Mutating a minibinder against Galdieria trafficking protein particle complex subunit 2

The target, trafficking protein particle complex subunit 2 from Galdieria: MAITFVIVSPQDQLLYEATFPPVSQTDETAHLREFILFASLDILEQVVWSTRDFYLKAIDRFNDQIIYGLVTASSVRLLLVSDGKSEEAVKNFLQEAYELYVKLALNPFFEPCKPILSTSFHERIQKLGKKYFV

The starting 92-residue minibinder: QSYRRELLIGLIEILEAAADDDDPLLNNTIRELQGLAVLLEQAESRPEQRRVFREVRRVLERYFDEVWRRAEDGDDDDDRRRRRRRRRRRDD

Predicted complex (target, then binder):
């Protein structure tokens, strides 16, 4: 079971990436999952017009992997690909990850549209993944 | 939109490292992806860039579907290899 989670700027730049469980940076499967998530952005744009909710549910599928999305009011996208977790667990993870992102973005030193390098944010995301995906 | 290009170039490099002359499926896939990388470089708008990435996804889905199919045939291949035999040469 492998999960990749990303936060993507309105300009389609990667702001943050995490995997559950954590994998090496050279993992070919992790690179493919990240590519799949970026390929789903075109579909996400279409789905946004069909709902008022930030959480978009499952937006795409690649083989046995399901892509989920959440879009913020500022058009930041939270994306997750999973191959077996329940949709309820994914929804709860994405909603709480969104809350963590909002708290980070309220920091006066936060730089929007730049990679998120906060180790505190990363630790909280990892704990959140353990909460919902273990 | 340099991150999409970096992702595609990195994917091509990973596949090239795995490639050899004995795998025409992988080699053809690499050639298709290289052509899409050229199109990605020429894309002037985010919608164009996203469309190129959708085509990359289709190429990859085709490749991995065939790899999975070959893994199923590989189980049959193991049966045939067991029957076909190993080297009968004694040697040396």
């Amino acid at each position: 079971m492998a999960i990749t989670f990303v936060i993507v700027s309105p300009q389609d730049q990667l702001l943050y990436e995490a995997t559950f469980p954590p994998v090496s940076q050279t993992d070919e499967t992790a690179h493919l999952r990240e590519f799949i998530l970026f390929a789903s952005l075109d579909i996400l744009e279409q789905v946004v017009w069909s709902t008022r909710d930030f959480y978009l549910k499952a937006i795409d599928r690649f083989n046995d992997q399901i892509i989920y999305g959440l879009v913020t009011a500022s058009s930041v996208r939270l994306l997750l690909v999973s191959d077996g977790k329940s949709e309820e667990a994914v929804k709860n993870f994405l909603q709480e990850a969104y809350e963590l992102y909002v708290k980070l973005a309220l920091n006066p030193f936060f730089e929007p549209c730049k990679p998120i390098l906060s180790t505190s944010f990363h630790e909280r995301i990892q704990k959140l993944g353990k909460k919902y995906f273990v | 939109q340099s991150y999409r290009r970096e992702l595609l170039i990195g994917l091509i490099e990973i596949l090239e490292a795995a490639a050899d002359d004995d795998d025409p499926l992988l080699n053809n896939t690499i050639r298709e992806l290289q052509g899409l990388a050229v199109l990605l470089e020429q894309a002037e708008s985010r919608p164009e860039q996203r469309r190129v990435f959708r085509e990359v996804r289709r190429v990859l889905e085709r490749y991995f579907d065939e790899v999975w199919r070959r893994a199923e045939d590989g189980d049959d291949d193991d049966d045939r290899r067991r029957r076909r035999r190993r080297r009968r040469r004694r040697d040396d």

The site centres on the target's helical stretch from E28 to E45, where hydrophobic L32, F35, I36 and F38 lie among acidic side chains. Around it are the loop carrying Q11, D12 and L14, and strand residues E17, D60, R61 and F62. All structures and binding outcomes here are computed predictions, not measurements.

Each candidate is made from the parent sequence, the best design so far. The first combines R46E and R57E in helix 3; the starting design has no reliable docking position, so neither arginine has assignable contacts. The pair is predicted to be unfavorable for binding. Docking stays uncertain, so contacts cannot explain the result.

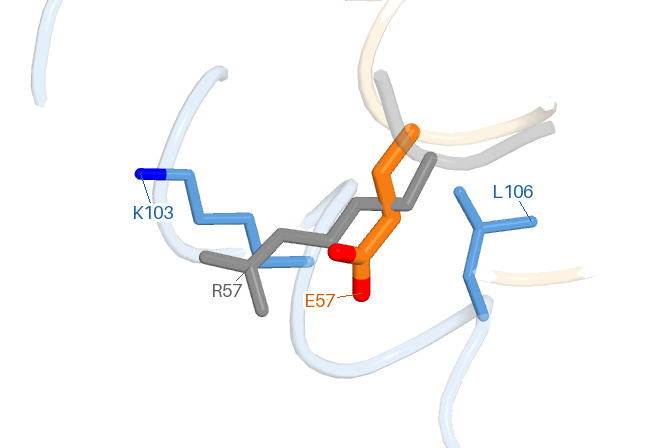
R57E near target K103 and L106, with the old binder overlaid on the new pose (old side chain gray, new orange, target residues blue). Here and below, any dashes link polar atoms that lie close in one sampled model; the text follows the consensus of the predictions, so the two can differ.

I14T puts a small polar residue in helix 1, again with no known partners. It is modelled as a roughly neutral change, and the binder remains unplaced.

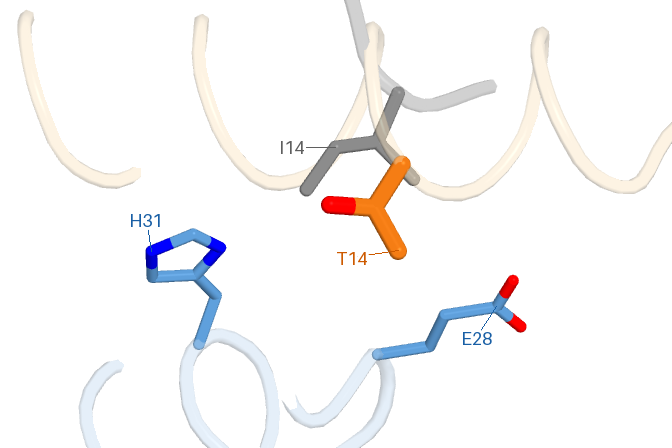
I14T with target E28 and H31.

V56A trims a helix 3 valine, also without defined contacts. The prediction is greatly improved binding, and this becomes the parent sequence. The binder now docks with A56 against target F35. Plausibly the branched valine crowds that ring, whereas a methyl lets the helix approach.

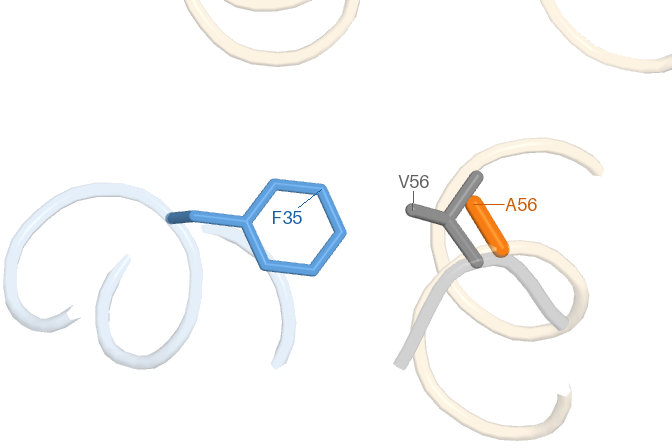
V56A with target F35.

I14A shortens an isoleucine that now rests on target E28 and H31. In the modelled complex, the variant binds less favorably than the parent. A14 makes no lasting contact, binder L7 leaves target F35, and binder L11 loses its backbone hydrogen bond to H31, although binder R50 gains a salt bridge to target E45. Once docked, helix 1 probably needs the isoleucine's bulk to stay seated.

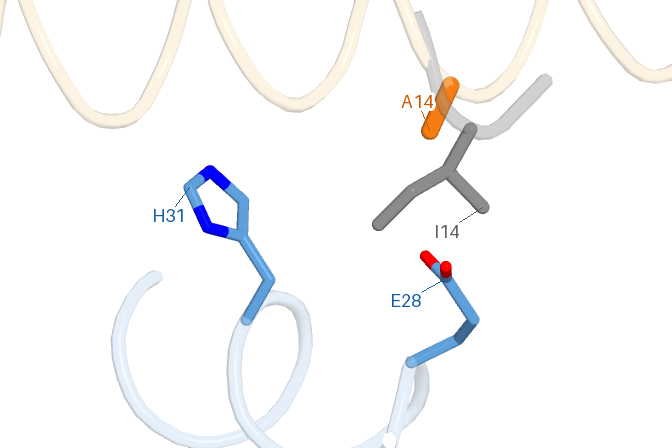
I14A with target E28 and H31.

L60Y replaces a helix 3 leucine lying against target F35 and F62. Next to the parent, the variant is predicted to bind better, and it is carried forward. Y60 touches target L32 and F62, while binder F64 leaves F62. Binder R54 and R57 gain hydrogen bonds to the target backbone at A39 and I36 respectively, suggesting that the longer aromatic side chain adjusts how the helix sits.

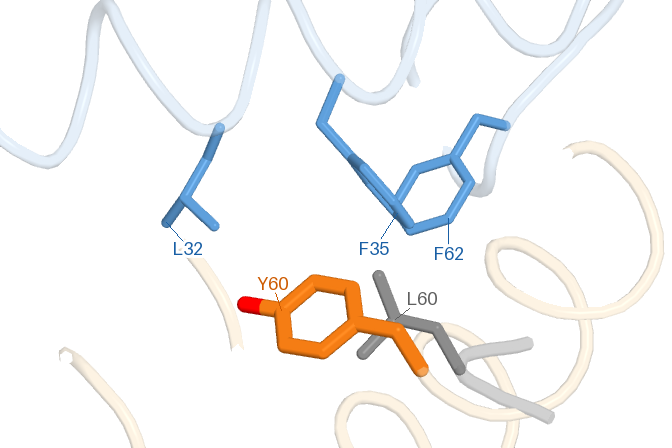
L60Y with target L32, F35 and F62.

R85F changes a residue in the binder's tail that has no persistent target contact. According to the prediction, the binder is about as good at holding the target as before. The phenylalanine finds no partner either, and is not kept.

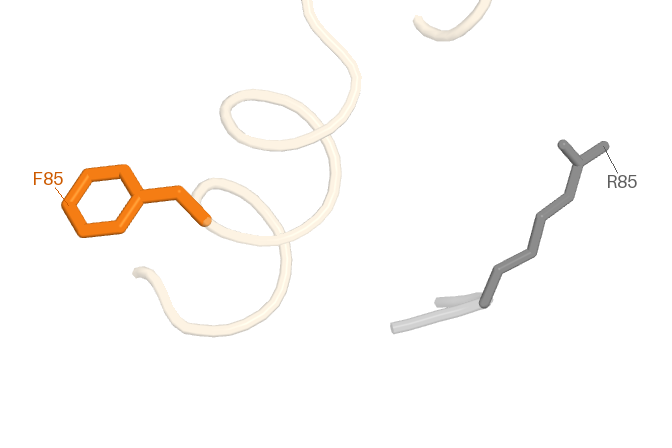
R85F, with the old binder overlaid on the new pose and no target residue near enough to draw.

The next candidate pairs Y3S with R88W. In helix 1, Y3 lies against target L14 and F38 and hydrogen bonds to E34; R88, in the tail, has no regular partner. The combination is predicted to be strongly unfavorable. Neither new residue engages the target steadily, which casts suspicion on the lost tyrosine contacts.

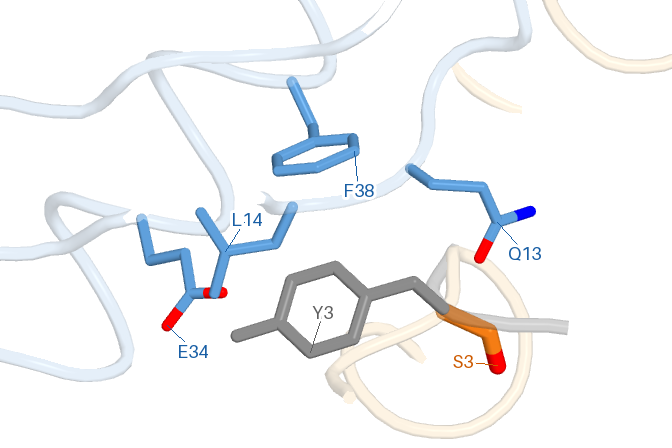
Y3S with target Q13, L14, E34 and F38.

Y3S alone removes the same tyrosine while sparing the tail. It is a large setback for predicted binding, so the serine does harm without R88W. S3 touches target F38 but loses L14 and E34, presumably for lack of reach, and a new contact between binder L7 and target H31 does not compensate.

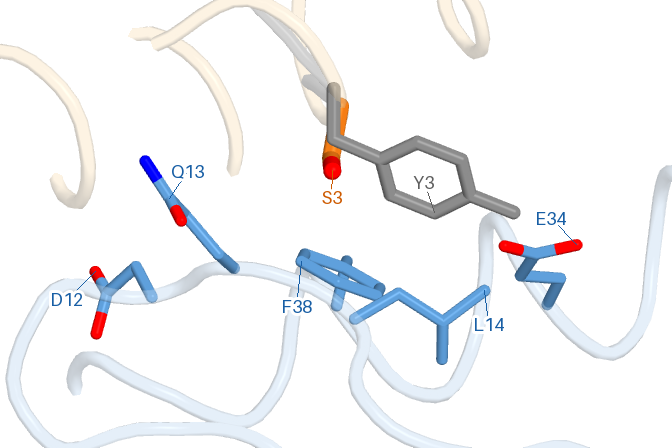
Y3S with target D12, Q13, L14, E34 and F38.

I14V and R46T shorten the isoleucine on target E28 and H31 and the arginine on target Q11 and D12. The computed result is severely impaired binding. V14 disengages and T46 retains only D12. Binder R50 and R57 gain polar contacts, but R54 loses its bonds to target A39 and D60. Either shortening could be responsible.

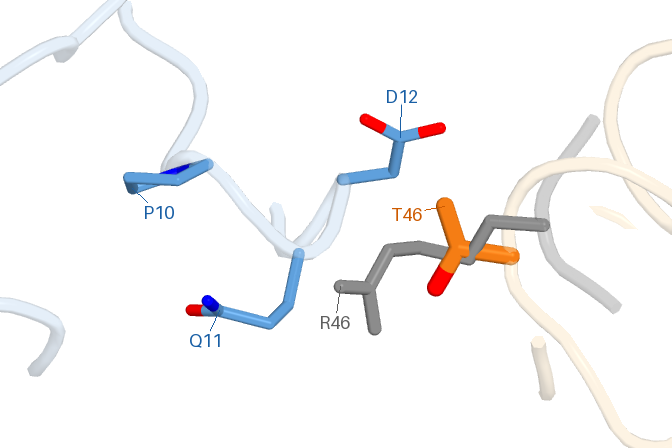
R46T with target P10, Q11 and D12.

R4K and L7W both fall in helix 1. R4 forms a salt bridge with target D12, while L7 nestles among target E34, F35 and F38 and makes a backbone hydrogen bond to H31. In the model, this variant binds far less favorably than the parent. Reliable docking is lost. Tryptophan may be too large for the leucine's niche, though the lysine could contribute.

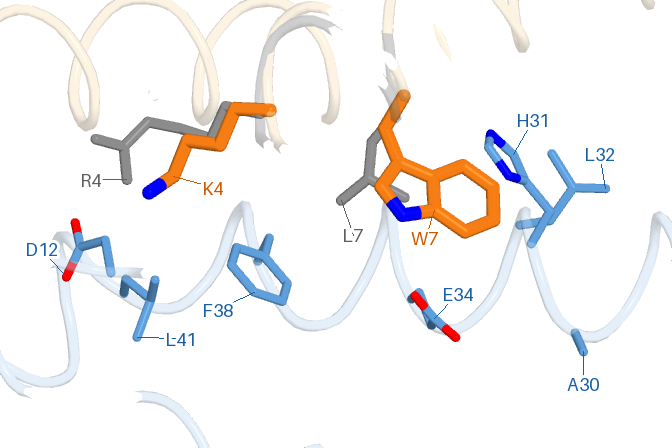
L7W and R4K overlaid on the earlier design's pose, with target residues including D12, H31, E34 and F38.

L7V puts a shorter, beta-branched residue in that same niche. Compared with the parent, it is expected to bind much worse. Again no dependable pose emerges, suggesting that hydrophobicity is insufficient without leucine's length and shape.

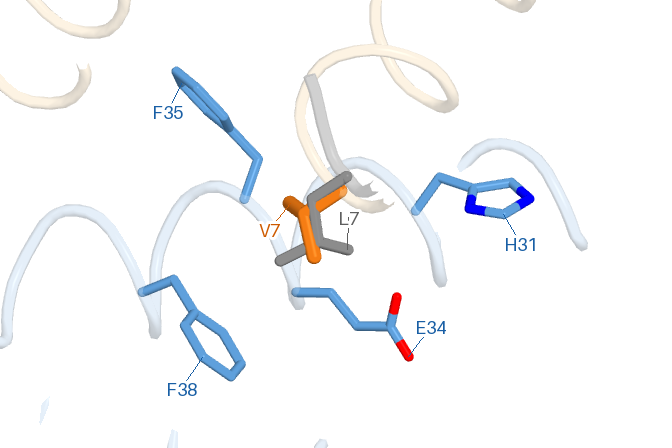
L7V with target H31, E34, F35 and F38.

R50H comes with F64N in helix 3. R50 pairs with target D12 and lies along L41, D42 and E45, near the target's like-charged R77; F64 touches target N63. The prediction makes this binder worse at holding the target. H50 trades the salt bridge for a hydrogen bond, and N64 only grazes target F62 and N63. Binder R46 picks up salt bridges to D12 and E45, but R54 loses target A39 and D60. Reduced reach at either position may be the cause.

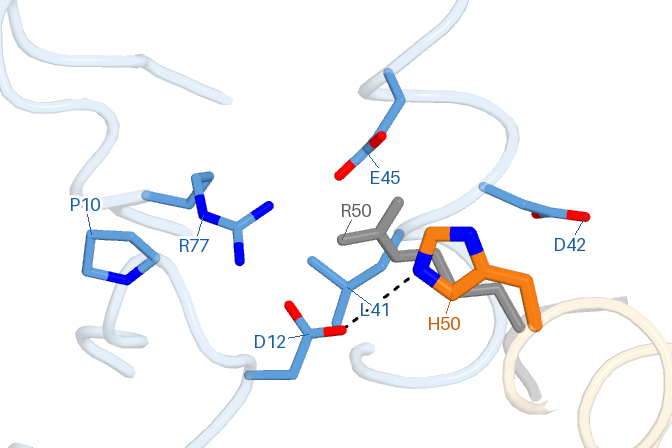
R50H with target P10, D12, L41, D42, E45 and R77.

Y3Q and R46L replace the tyrosine on target L14, E34 and F38 and the arginine on target Q11 and D12. Together they are predicted to be about neutral, so the parent stands. Both new residues reproduce the old contacts, including the hydrogen bond to E34. Position 3 apparently needs length and a polar tip more than a ring.

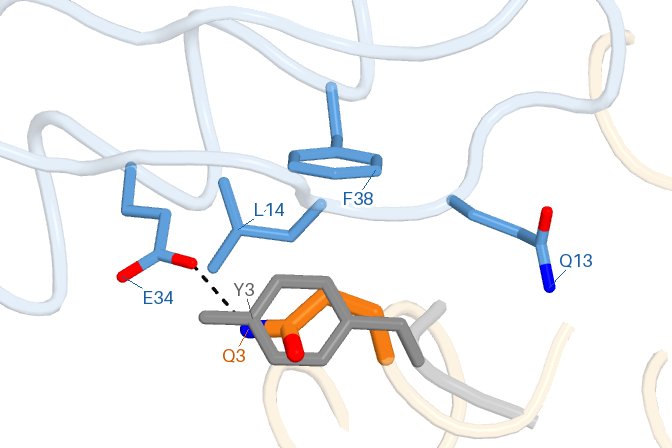
Y3Q with target Q13, L14, E34 and F38.

R54K alters a helix 3 arginine that bridges target D42 and D60 and hydrogen bonds to the A39 backbone. In this binder it is a major predicted setback. K54 retains only the D42 salt bridge, and binder R57 lets go of target I36. The charge is unchanged, so the likely requirement is the broad guanidinium group, which can serve several partners at once.

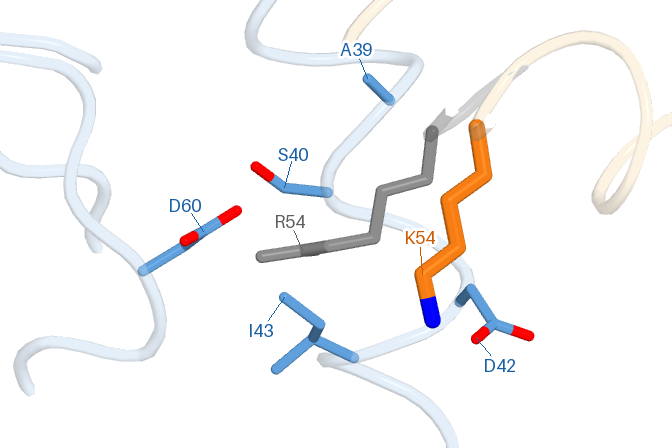
R54K with target A39, S40, D42, I43 and D60.

Y3R with R46L revisits the tyrosine beside target E34 and the arginine on the Q11–D12 loop. The model gives improved binding, and both mutations enter the parent sequence. R3 still lies on target L14 and F38 but forms salt bridges with E17 and E34; L46 keeps the loop contacts, and binder R50 pairs with target E45. Since the Y3Q candidate also carries R46L, the advantage over it belongs to R3, probably through charge complementarity.

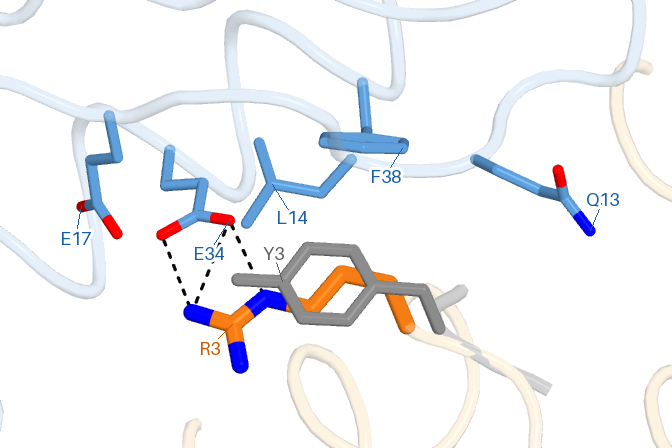
Y3R with target Q13, L14, E17, E34 and F38.

L7V returns in this new parent, where the leucine still meets target H31, E34, F35 and F38. In the computed complex it binds far less favorably. The binder docks this time, but V7 loses F38 and the H31 hydrogen bond, and binder R57 slips off target F62. Valine again seems too short.

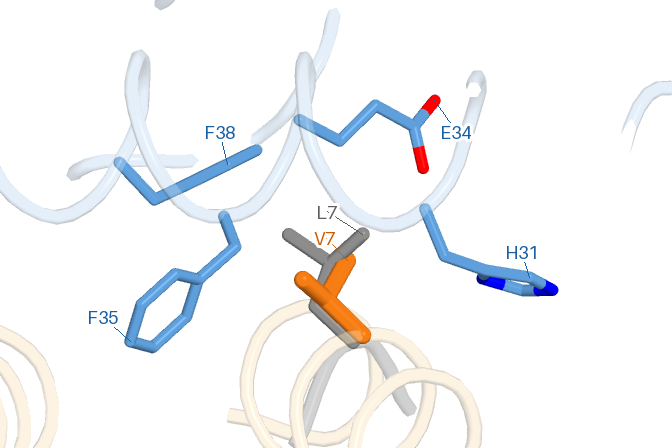
L7V in the new parent, with target H31, E34, F35 and F38.

R50N and R57V remove two helix 3 charges. R50 pairs with target D12 and E45; R57 lies across target F35, A39 and F62, bonding to D60 and the R61 backbone. Next to the parent, the variant is predicted to bind far worse. It has no settled pose, plausibly because both salt bridges and packing are removed, though the two mutations cannot be separated.

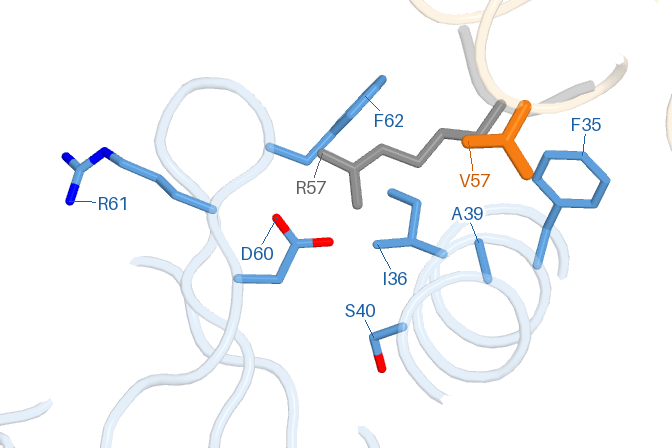
R57V with target residues including F35, A39, D60, R61 and F62.

R4Y and R88W replace the arginine touching target D12 and F38 and the unengaged tail arginine. By the prediction, they leave the binder worse at holding the target. Y4 keeps both neighbours but offers D12 a hydrogen bond instead of a salt bridge, and binder A56 loses target F35. W88 finds no partner, so the lost charge at position 4 is the likelier cause, although it is not isolated.

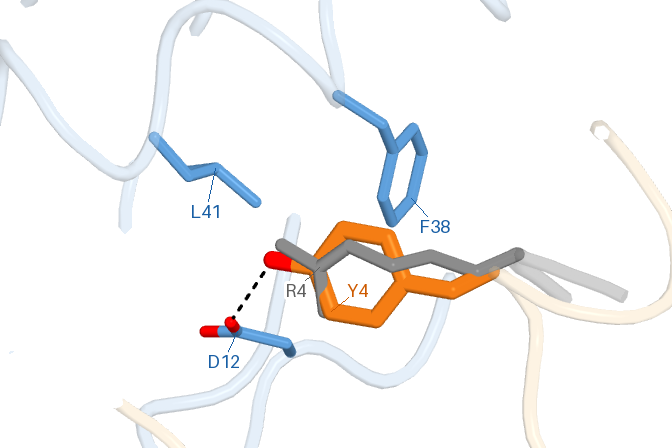
R4Y with target D12, F38 and L41.

The best design carries Y3R, R46L, V56A and L60Y, has a confidently modelled interface, and is predicted to bind far better than the start: QSRRRELLIGLIEILEAAADDDDPLLNNTIRELQGLAVLLEQAESLPEQRRVFREARRVYERYFDEVWRRAEDGDDDDDRRRRRRRRRRRDD

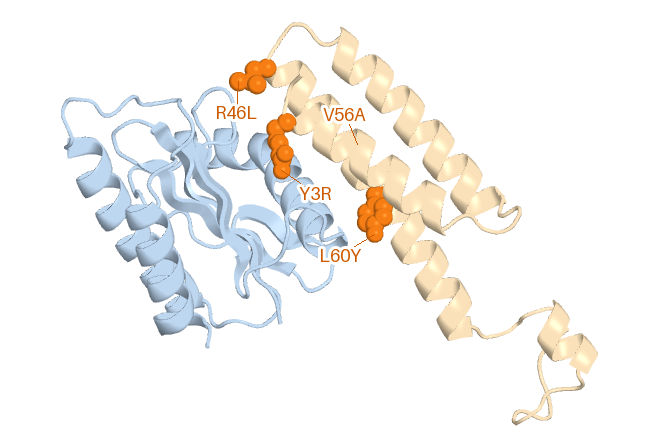
The final complex, target pale blue and binder pale orange, with side chains that differ from the start as orange spheres.

The predictions favor a close hydrophobic fit around target F35 and F38, supplied by binder L7, L11, F53 and a small residue, alanine, at 56. At the edges they prefer isoleucine at 14, against target E28 and H31, and tyrosine at 60, against target L32 and F62. For the surrounding target acids they favor binder arginines: at 3 for E17 and E34, at 54 for D42 and D60, and, on the weaker evidence of paired mutations, at 4, 50 and 57. Position 46 accepts leucine, and aromatic residues in the tail show no benefit. The things to avoid are valine at 7 or 56, very short side chains at 3 or 14, and lysine as a stand-in for arginine at 54.